# Shaping a nanobody against an antibiotic biosynthesis monooxygenase

The target was an antibiotic biosynthesis monooxygenase from Pseudomonadota.

Target sequence, possibly a single domain: MGALASMGATPRSATGWGKTMIVVQGWVHVHEGDREKLREAARVLVEETRKERGNLAYAFAEDFNDPGLFHIVERWADEEAVAAHMLSPAIAAFLPQLSALREVRLRIARYDTPEERVLMEL

Starting nanobody, numbered sequentially: DVQLQESGGGSVQAGGSLTLSCTASGLVSRLFVEGWYRQAPGKERELIATISSDGYAFYKDSVQGRFIITRDNTGDNTKSTVTLQMNRLKPEDTAVYYCNTLTGSSGTLTWGQGTRVTVSS

In silico complex, binder last:
Amino acid sequence: MGALASMGATPRSATGWGKTMIVVQGWVHVHEGDREKLREAARVLVEETRKERGNLAYAFAEDFNDPGLFHIVERWADEEAVAAHMLSPAIAAFLPQLSALREVRLRIARYDTPEERVLMEL
Amino acid sequence: DVQLQESGGGSVQAGGSLTLSCTASGLVSRLFVEGWYRQAPGKERELIATISSDGYAFYKDSVQGRFIITRDNTGDNTKSTVTLQMNRLKPEDTAVYYCNTLTGSSGTLTWGQGTRVTVSS
Repeated sequence: MGALASMGATPRSATGWGKTMIVVQGWVHVHEGDREKLREAARVLVEETRKERGNLAYAFAEDFNDPGLFHIVERWADEEAVAAHMLSPAIAAFLPQLSALREVRLRIARYDTPEERVLMEL
Repeated sequence: DVQLQESGGGSVQAGGSLTLSCTASGLVSRLFVEGWYRQAPGKERELIATISSDGYAFYKDSVQGRFIITRDNTGDNTKSTVTLQMNRLKPEDTAVYYCNTLTGSSGTLTWGQGTRVTVSS
């Protein structure tokens, strides 16, 4: 988790000013028989992470069609919040639980965006 | 597990430079991220820089452009050294500086003992 390390620093905009909201999206896949263990470990991680400064959204969601696949969605107000999260007690508690599971594969990516544009709200 | 030792603190006049080192020993091949925090007298500890295992660095705005974090893995799985080069130091940089690490497989969050930096005007 917290694999934001694959993204380099984003240059500032041509106008010389920009705030970016950070979207993190990814997935983790484990052996089907370990999905309940991942579910419980992720529930705790989500609960604690939502309390952190700068977290705007944090969720794991199970894929209906692949019982070992969990999608991950995060939104963060700024890079400091993401950096602190990567050194947080919640991540520290989660990592050994994840590494103990079978056939773990994951990919997590970061996207910097200047603003949220709401397309629909009911 | 991992043990940390900070060094390089001391006193310097404003405008000067110092280099802090954080040497991690033990099972360092599994380090996920390393960070530097500081705590000024009467204030809360604040994160100022991190470096991830792939070399991506974060800096807090107050130190961006003045501080440089680097990591040197000497090819030996027993030691990793992270340095914080602090340039153009200001009196408000006066603090005790702490490094910490998070290991990827064990989830161990480890803190160093701290090294004092004093910047006089």

All structures and binding outcomes described here were computed, and none was measured.

## CDR1 and CDR3 along the target's 86–99 stretch

The first candidate put tyrosine in place of the binder's Phe32 and leucine in place of Gly107, and predicted affinity decreased. Phe32 had rested against target Met86, whereas the tyrosine found no lasting partner. Leu107 reached target Leu95, but the pose shifted: binder Tyr56 lost its hydrogen bond to target Arg110, and binder Leu102 left target Ile91 and Ala92. The starting design remained the running best.

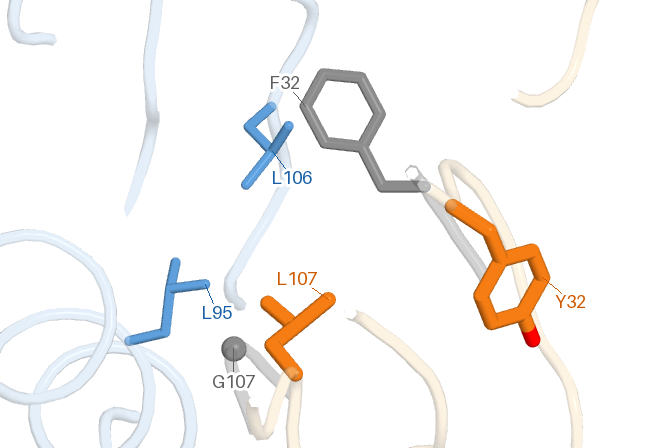
Leucine in place of Gly107 and tyrosine in place of Phe32, with the old binder laid onto the new pose, old side chains gray, new ones orange, and target Leu95 and Leu106 blue. The close-ups each come from a single predicted structure, whose polar contacts are dashed; some don't hold up in repeat predictions, and the text doesn't count them.

With tyrosine in place of Val33 and phenylalanine in place of Asn100, the binder came out far behind in the prediction. Both original residues had leaned on target Leu87, and Val33 also on Met86. The candidate could not be placed reliably, perhaps because two aromatic rings crowded a patch that had suited smaller side chains.

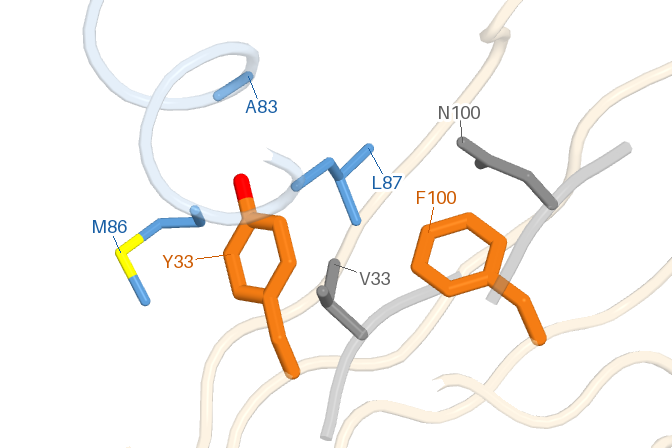
Tyrosine in place of Val33 and phenylalanine in place of Asn100, with target Ala83, Met86 and Leu87.

Tryptophan in place of both Leu102 and Gly104 lowered predicted affinity. Trp102 hydrogen-bonded to the backbone of target Met86 and met Leu87, Ser88 and Ala92. Where glycine had only grazed target Leu95, Trp104 spread over the target's Leu95, Leu98, Ser99, Val104 and Leu106. However, binder Asn100 and Leu109 both lost target Leu87, so the added bulk may have disturbed more useful packing than it supplied.

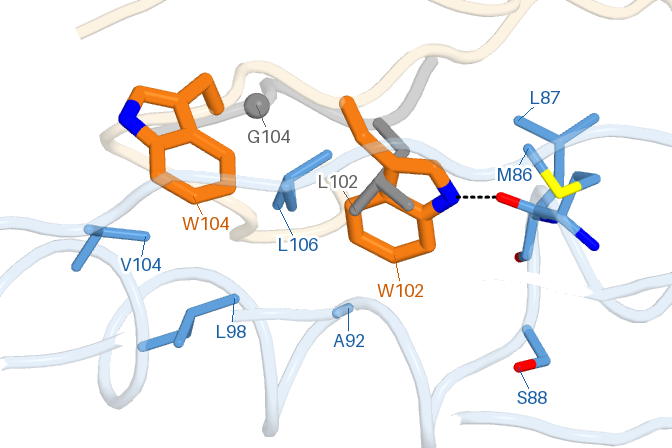
Tryptophan in place of Leu102 and Gly104, with target Met86, Leu87, Ser88, Ala92, Leu98, Val104 and Leu106.

## CDR2 at the acidic patch, and the CDR3 loop

Leucine in place of Tyr56, with isoleucine in place of Leu109, came out behind in the prediction. Tyr56 had lain against target Glu79 and hydrogen-bonded to both it and Arg110. Leucine, which has no hydroxyl, kept no stable contact. Binder position 109 also moved from target Leu87 to Ala92, and binder Asn100 lost Leu87, so either replacement could have contributed.

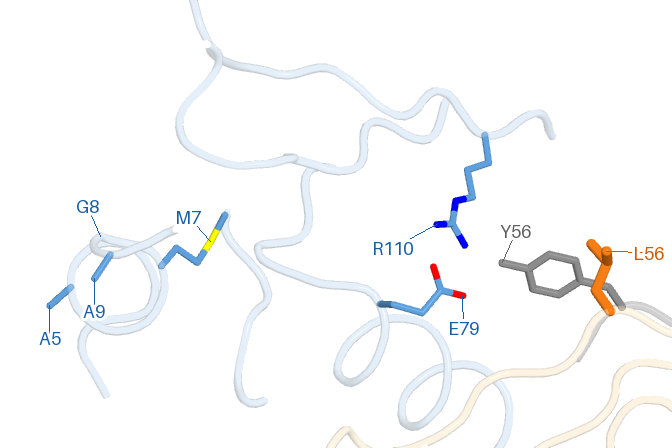
Leucine in place of Tyr56, with target residues including Glu79 and Arg110.

Aspartate in place of Phe58 and lysine in place of Leu102 sharply decreased predicted affinity. No dependable pose emerged, but the old contacts suggested two problems. Phe58 had covered target Glu79, Glu80 and Ala83, where aspartate would face like charges. Leu102 had sat among target Ile91, Ala92 and Leu95, a nonpolar setting in which burying lysine would be costly.

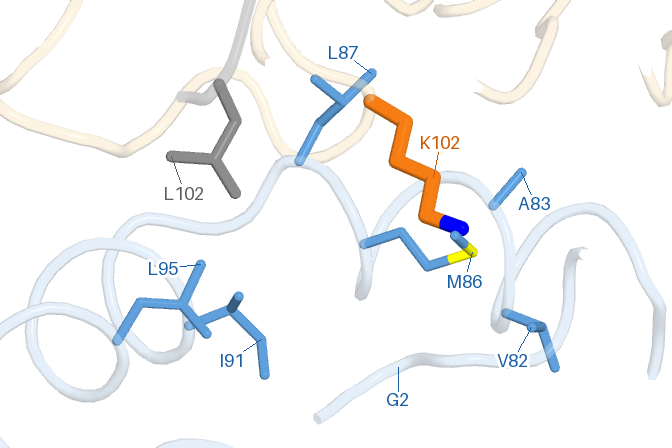
Lysine in place of Leu102, laid onto the earlier pose, with target residues including Met86, Leu87, Ile91 and Leu95.

Valine in place of Leu102 and isoleucine in place of Gly104 increased predicted affinity, making this candidate the running best. Val102 kept target Ala92 and exchanged Ile91 and Leu95 for Leu87, while Ile104 brushed target Leu95, Pro96 and Ser99. Binder Thr50 gained target Leu87 as Asn100 lost it, and Tyr56 gave up its bond to target Arg110. These moderate hydrophobic side chains may have seated more easily than the tryptophans, though neither was tested alone.

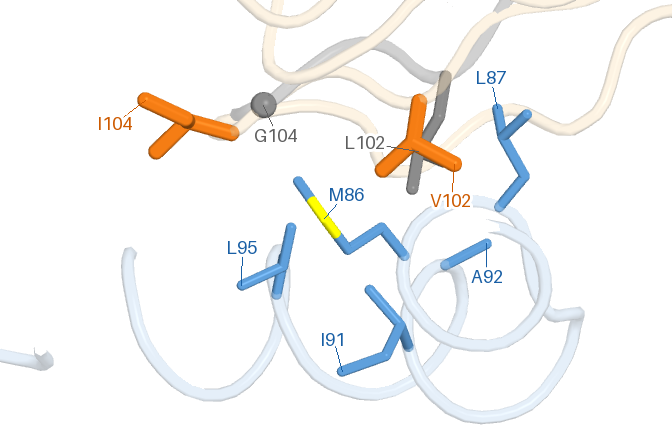
Valine in place of Leu102 and isoleucine in place of Gly104, with target Met86, Leu87, Ile91, Ala92 and Leu95.

On that background, lysine in place of Arg30 and threonine in place of Ser105 came out ahead in the prediction, and both were kept. Position 30 had no persistent target contact before or after, and position 105 still only skimmed target Pro96. Neighboring Ile104 gained a backbone hydrogen bond with target Ser99, but the replaced residues' own contacts did not explain the gain.

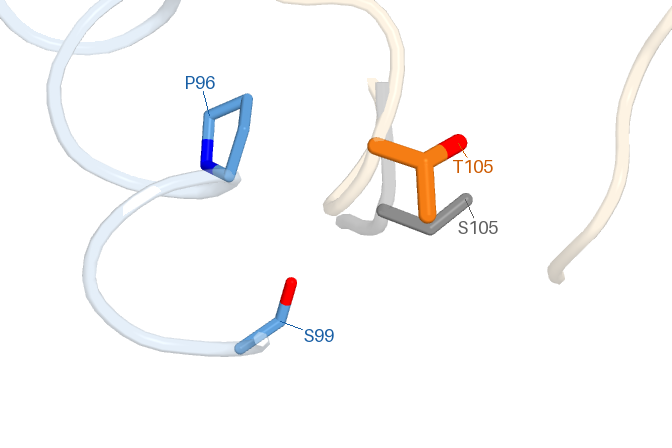
Threonine in place of Ser105, with target Pro96 and Ser99.

The next candidate carried serine in place of Tyr56 and glutamate in place of Ser106, and its predicted affinity fell. Serine kept a hydroxyl but was probably too short to reach target Glu79, as both the hydrogen bond and the packing disappeared. Glu106 stayed at the fringe of target Pro96. Elsewhere, binder Ile104 lost its bond to target Ser99, and binder Leu109 left target Ala92.

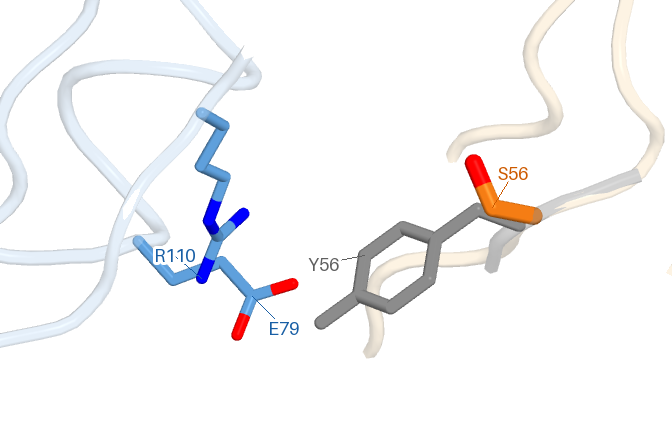
Serine in place of Tyr56, with target Glu79 and Arg110.

Serine in place of Thr103, again with glutamate in place of Ser106, left predicted affinity about level, and neither was adopted. Both positions made only glancing contacts, around target Leu95 and Pro96. Because Glu106 was tolerated here, losing Tyr56 was the likelier cause of the preceding decrease.

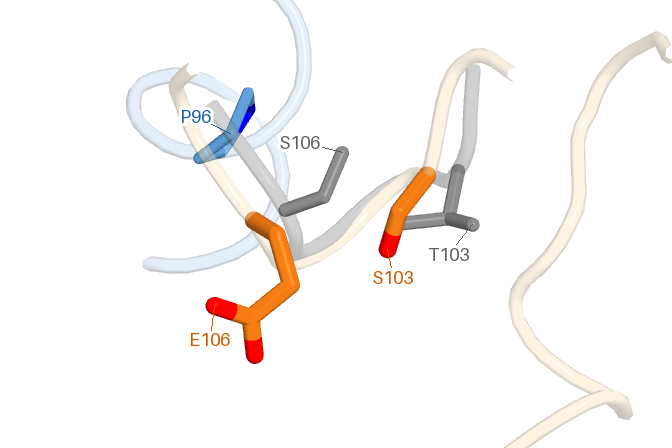
Glutamate in place of Ser106 and serine in place of Thr103, with target Pro96.

Valine in place of Ala57 and leucine in place of Thr103 fell behind the running best in the prediction. Position 57 lost a faint contact with target Glu79, and Leu103 engaged target Leu95 no more than threonine had. The bond between binder Ile104 and target Ser99 also went, but these small changes left the cause unclear.

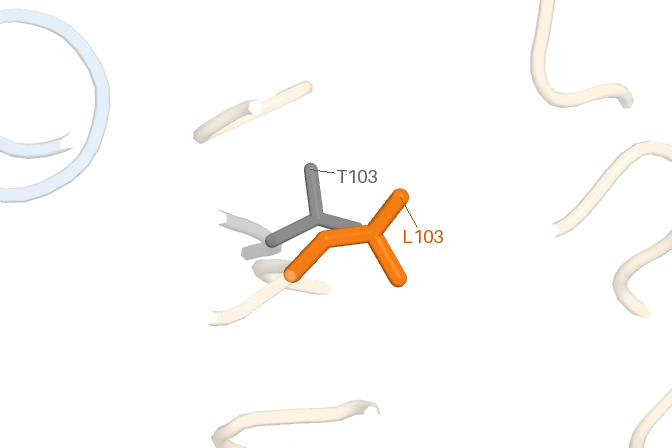
Leucine in place of Thr103, with no target residue near enough to be drawn.

## Around target Ala83, Leu87 and Ala92

With alanine in place of Val33 and proline in place of Leu109, predicted affinity rose, and the pair joined the running best. Ala33 still met target Met86 and Leu87, and Pro109 retained target Pro89 and Ala92. Binder Thr50 picked up target Ala83, while Ile104 settled against target Leu95 and lost its Ser99 bond. A smaller side chain may have allowed closer seating, or proline may have steadied the loop.

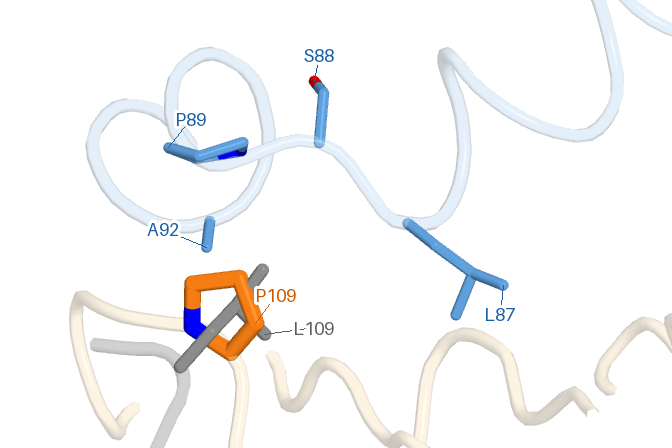
Proline in place of Leu109, with target Leu87, Ser88, Pro89 and Ala92.

Glutamine in place of Glu34 and proline in place of Gly107 made no real difference to predicted affinity and were not carried forward. Position 34 stayed in marginal contact with target Leu87. Pro107 formed a backbone-to-backbone hydrogen bond with target Ala93, and binder Ile104 regained its bond to target Ser99, yet the added bonds brought no net benefit.

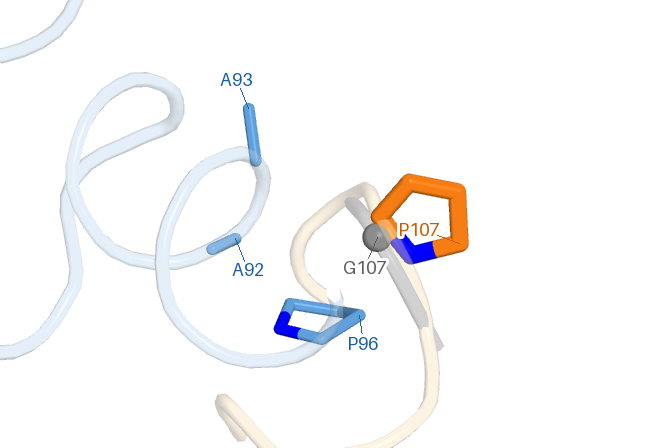
Proline in place of Gly107, with target Ala92, Ala93 and Pro96.

Leucine in place of Phe58, also paired with proline in place of Gly107, came out far behind in the prediction. The same backbone bonds appeared, but Leu58 held only target Glu79 and Ala83, losing Glu80, and binder Tyr56 lost its hold on Glu79. Since Pro107 had just been tolerated, the missing ring was the probable cause. Its broad face may have both covered the helix and positioned Tyr56.

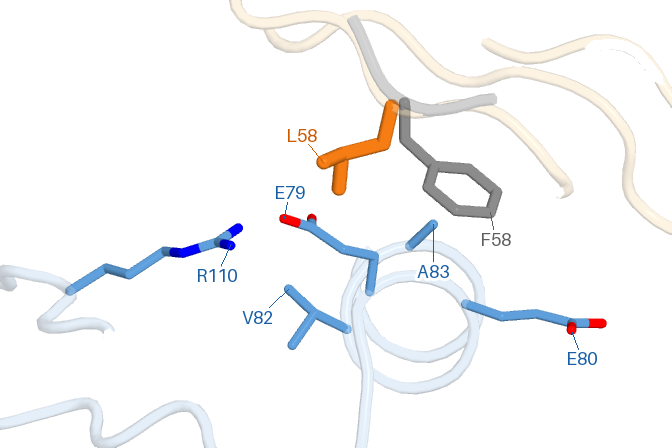
Leucine in place of Phe58, with target Glu79, Glu80, Val82, Ala83 and Arg110.

Proline in place of Glu34 and tryptophan in place of Thr101 produced a large drop in predicted affinity. The original residues had scarcely reached target Leu87, and the new complex could not be modelled with confidence. Proline may have disrupted the binder's strand, or tryptophan may not have fitted, but the contacts could not settle this.

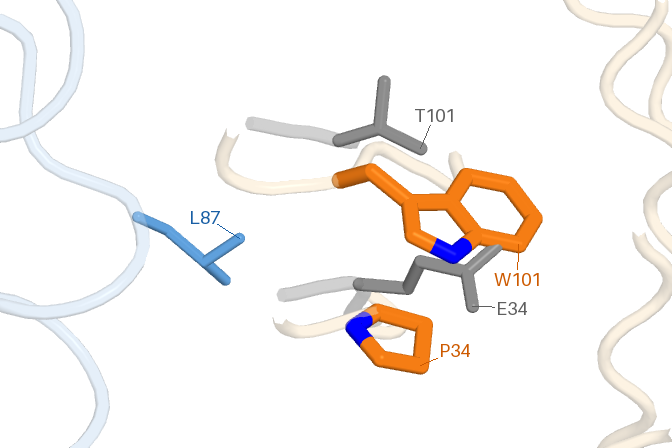
Tryptophan in place of Thr101 and proline in place of Glu34, laid onto the earlier pose, with target Leu87.

Alanine in place of both Val102 and Gly107 decreased predicted affinity. Valine's packing against target Leu87 and Ala92 gave way to weak contacts, and Ala107 had no consistent partner. Binder Phe32 and Ile104 lost target Leu95, and Pro109 lost target Pro89. New contacts from binder Thr108 to target Ala92 and from Tyr56 to target Arg110 did not compensate. Alanine was plausibly too small at position 102.

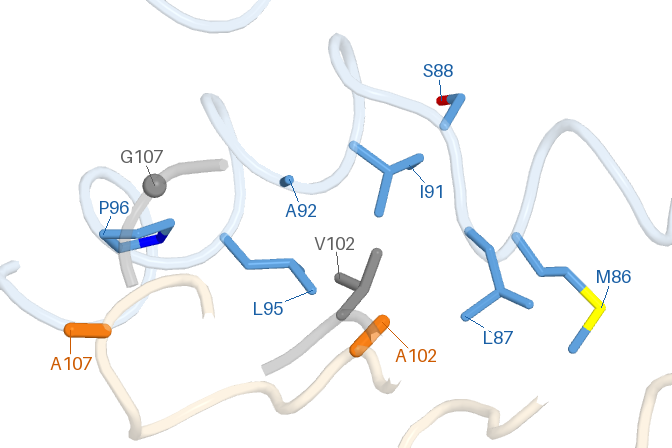
Alanine in place of Val102 and Gly107, with target residues including Met86, Leu87, Ala92 and Leu95.

Leucine in place of Ile104, with proline in place of Gly107, roughly tied with the running best in the prediction and was not kept. Leu104 preserved the packing against target Leu95 and added a backbone hydrogen bond with Ser99, while Pro107 again bonded to target Ala93. Either aliphatic side chain appeared acceptable at position 104.

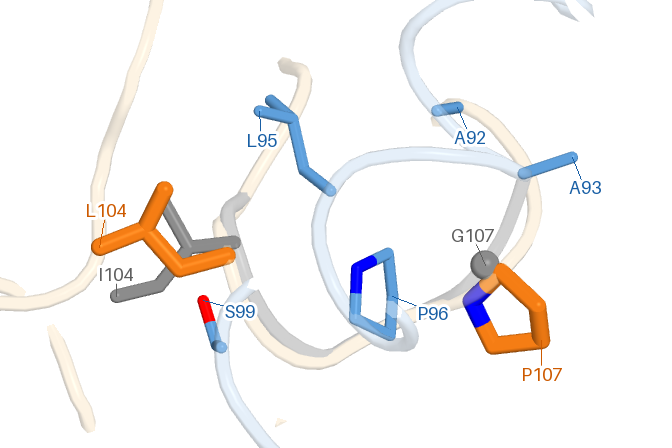
Leucine in place of Ile104 and proline in place of Gly107, with target Ala92, Ala93, Leu95, Pro96 and Ser99.

## The whole interface

The best design overall carried Lys30, Ala33, Val102, Ile104, Thr105 and Pro109. It came out far ahead of the start in the prediction, with a confidently modelled interface.

Final sequence: DVQLQESGGGSVQAGGSLTLSCTASGLVSKLFAEGWYRQAPGKERELIATISSDGYAFYKDSVQGRFIITRDNTGDNTKSTVTLQMNRLKPEDTAVYYCNTVTITSGTPTWGQGTRVTVSS

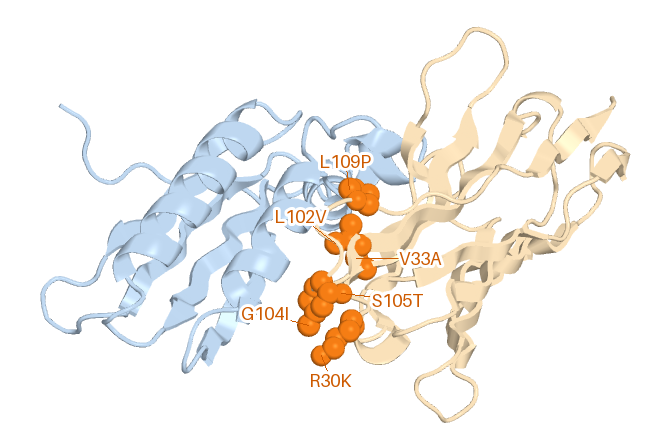
The final complex, with the target pale blue, the binder pale orange and side chains that differ from the start as orange spheres.

At the target's acidic patch, the predictions favored keeping the binder's aromatic residues: Tyr56 hydrogen-bonding to Glu79, and Phe58 lying across Glu79, Glu80 and Ala83. Beside them, binder Lys60 formed a salt bridge with target Glu80, and Leu47 and Thr50 met target Ala83, although those positions were never varied.

Along the hydrophobic stretch, the predictions favored compact nonpolar side chains on the binder: Ala33 against Met86 and Leu87, Val102 against Leu87 and Ala92, isoleucine or leucine at 104 against Leu95, and Pro109 against Pro89 and Ala92. The binder's original Phe32 covered Met86, Ile91 and Leu95, and its Tyr37 met Leu87.

Because replacements came in pairs, preferences at single positions remained inferences. Within that limit, the predictions favored avoiding ring loss at binder positions 56 and 58, added aromatic bulk around target Leu87, and a charged or very small residue at binder position 102. Extra hydrogen bonds at the edge of the site did not reliably raise predicted affinity.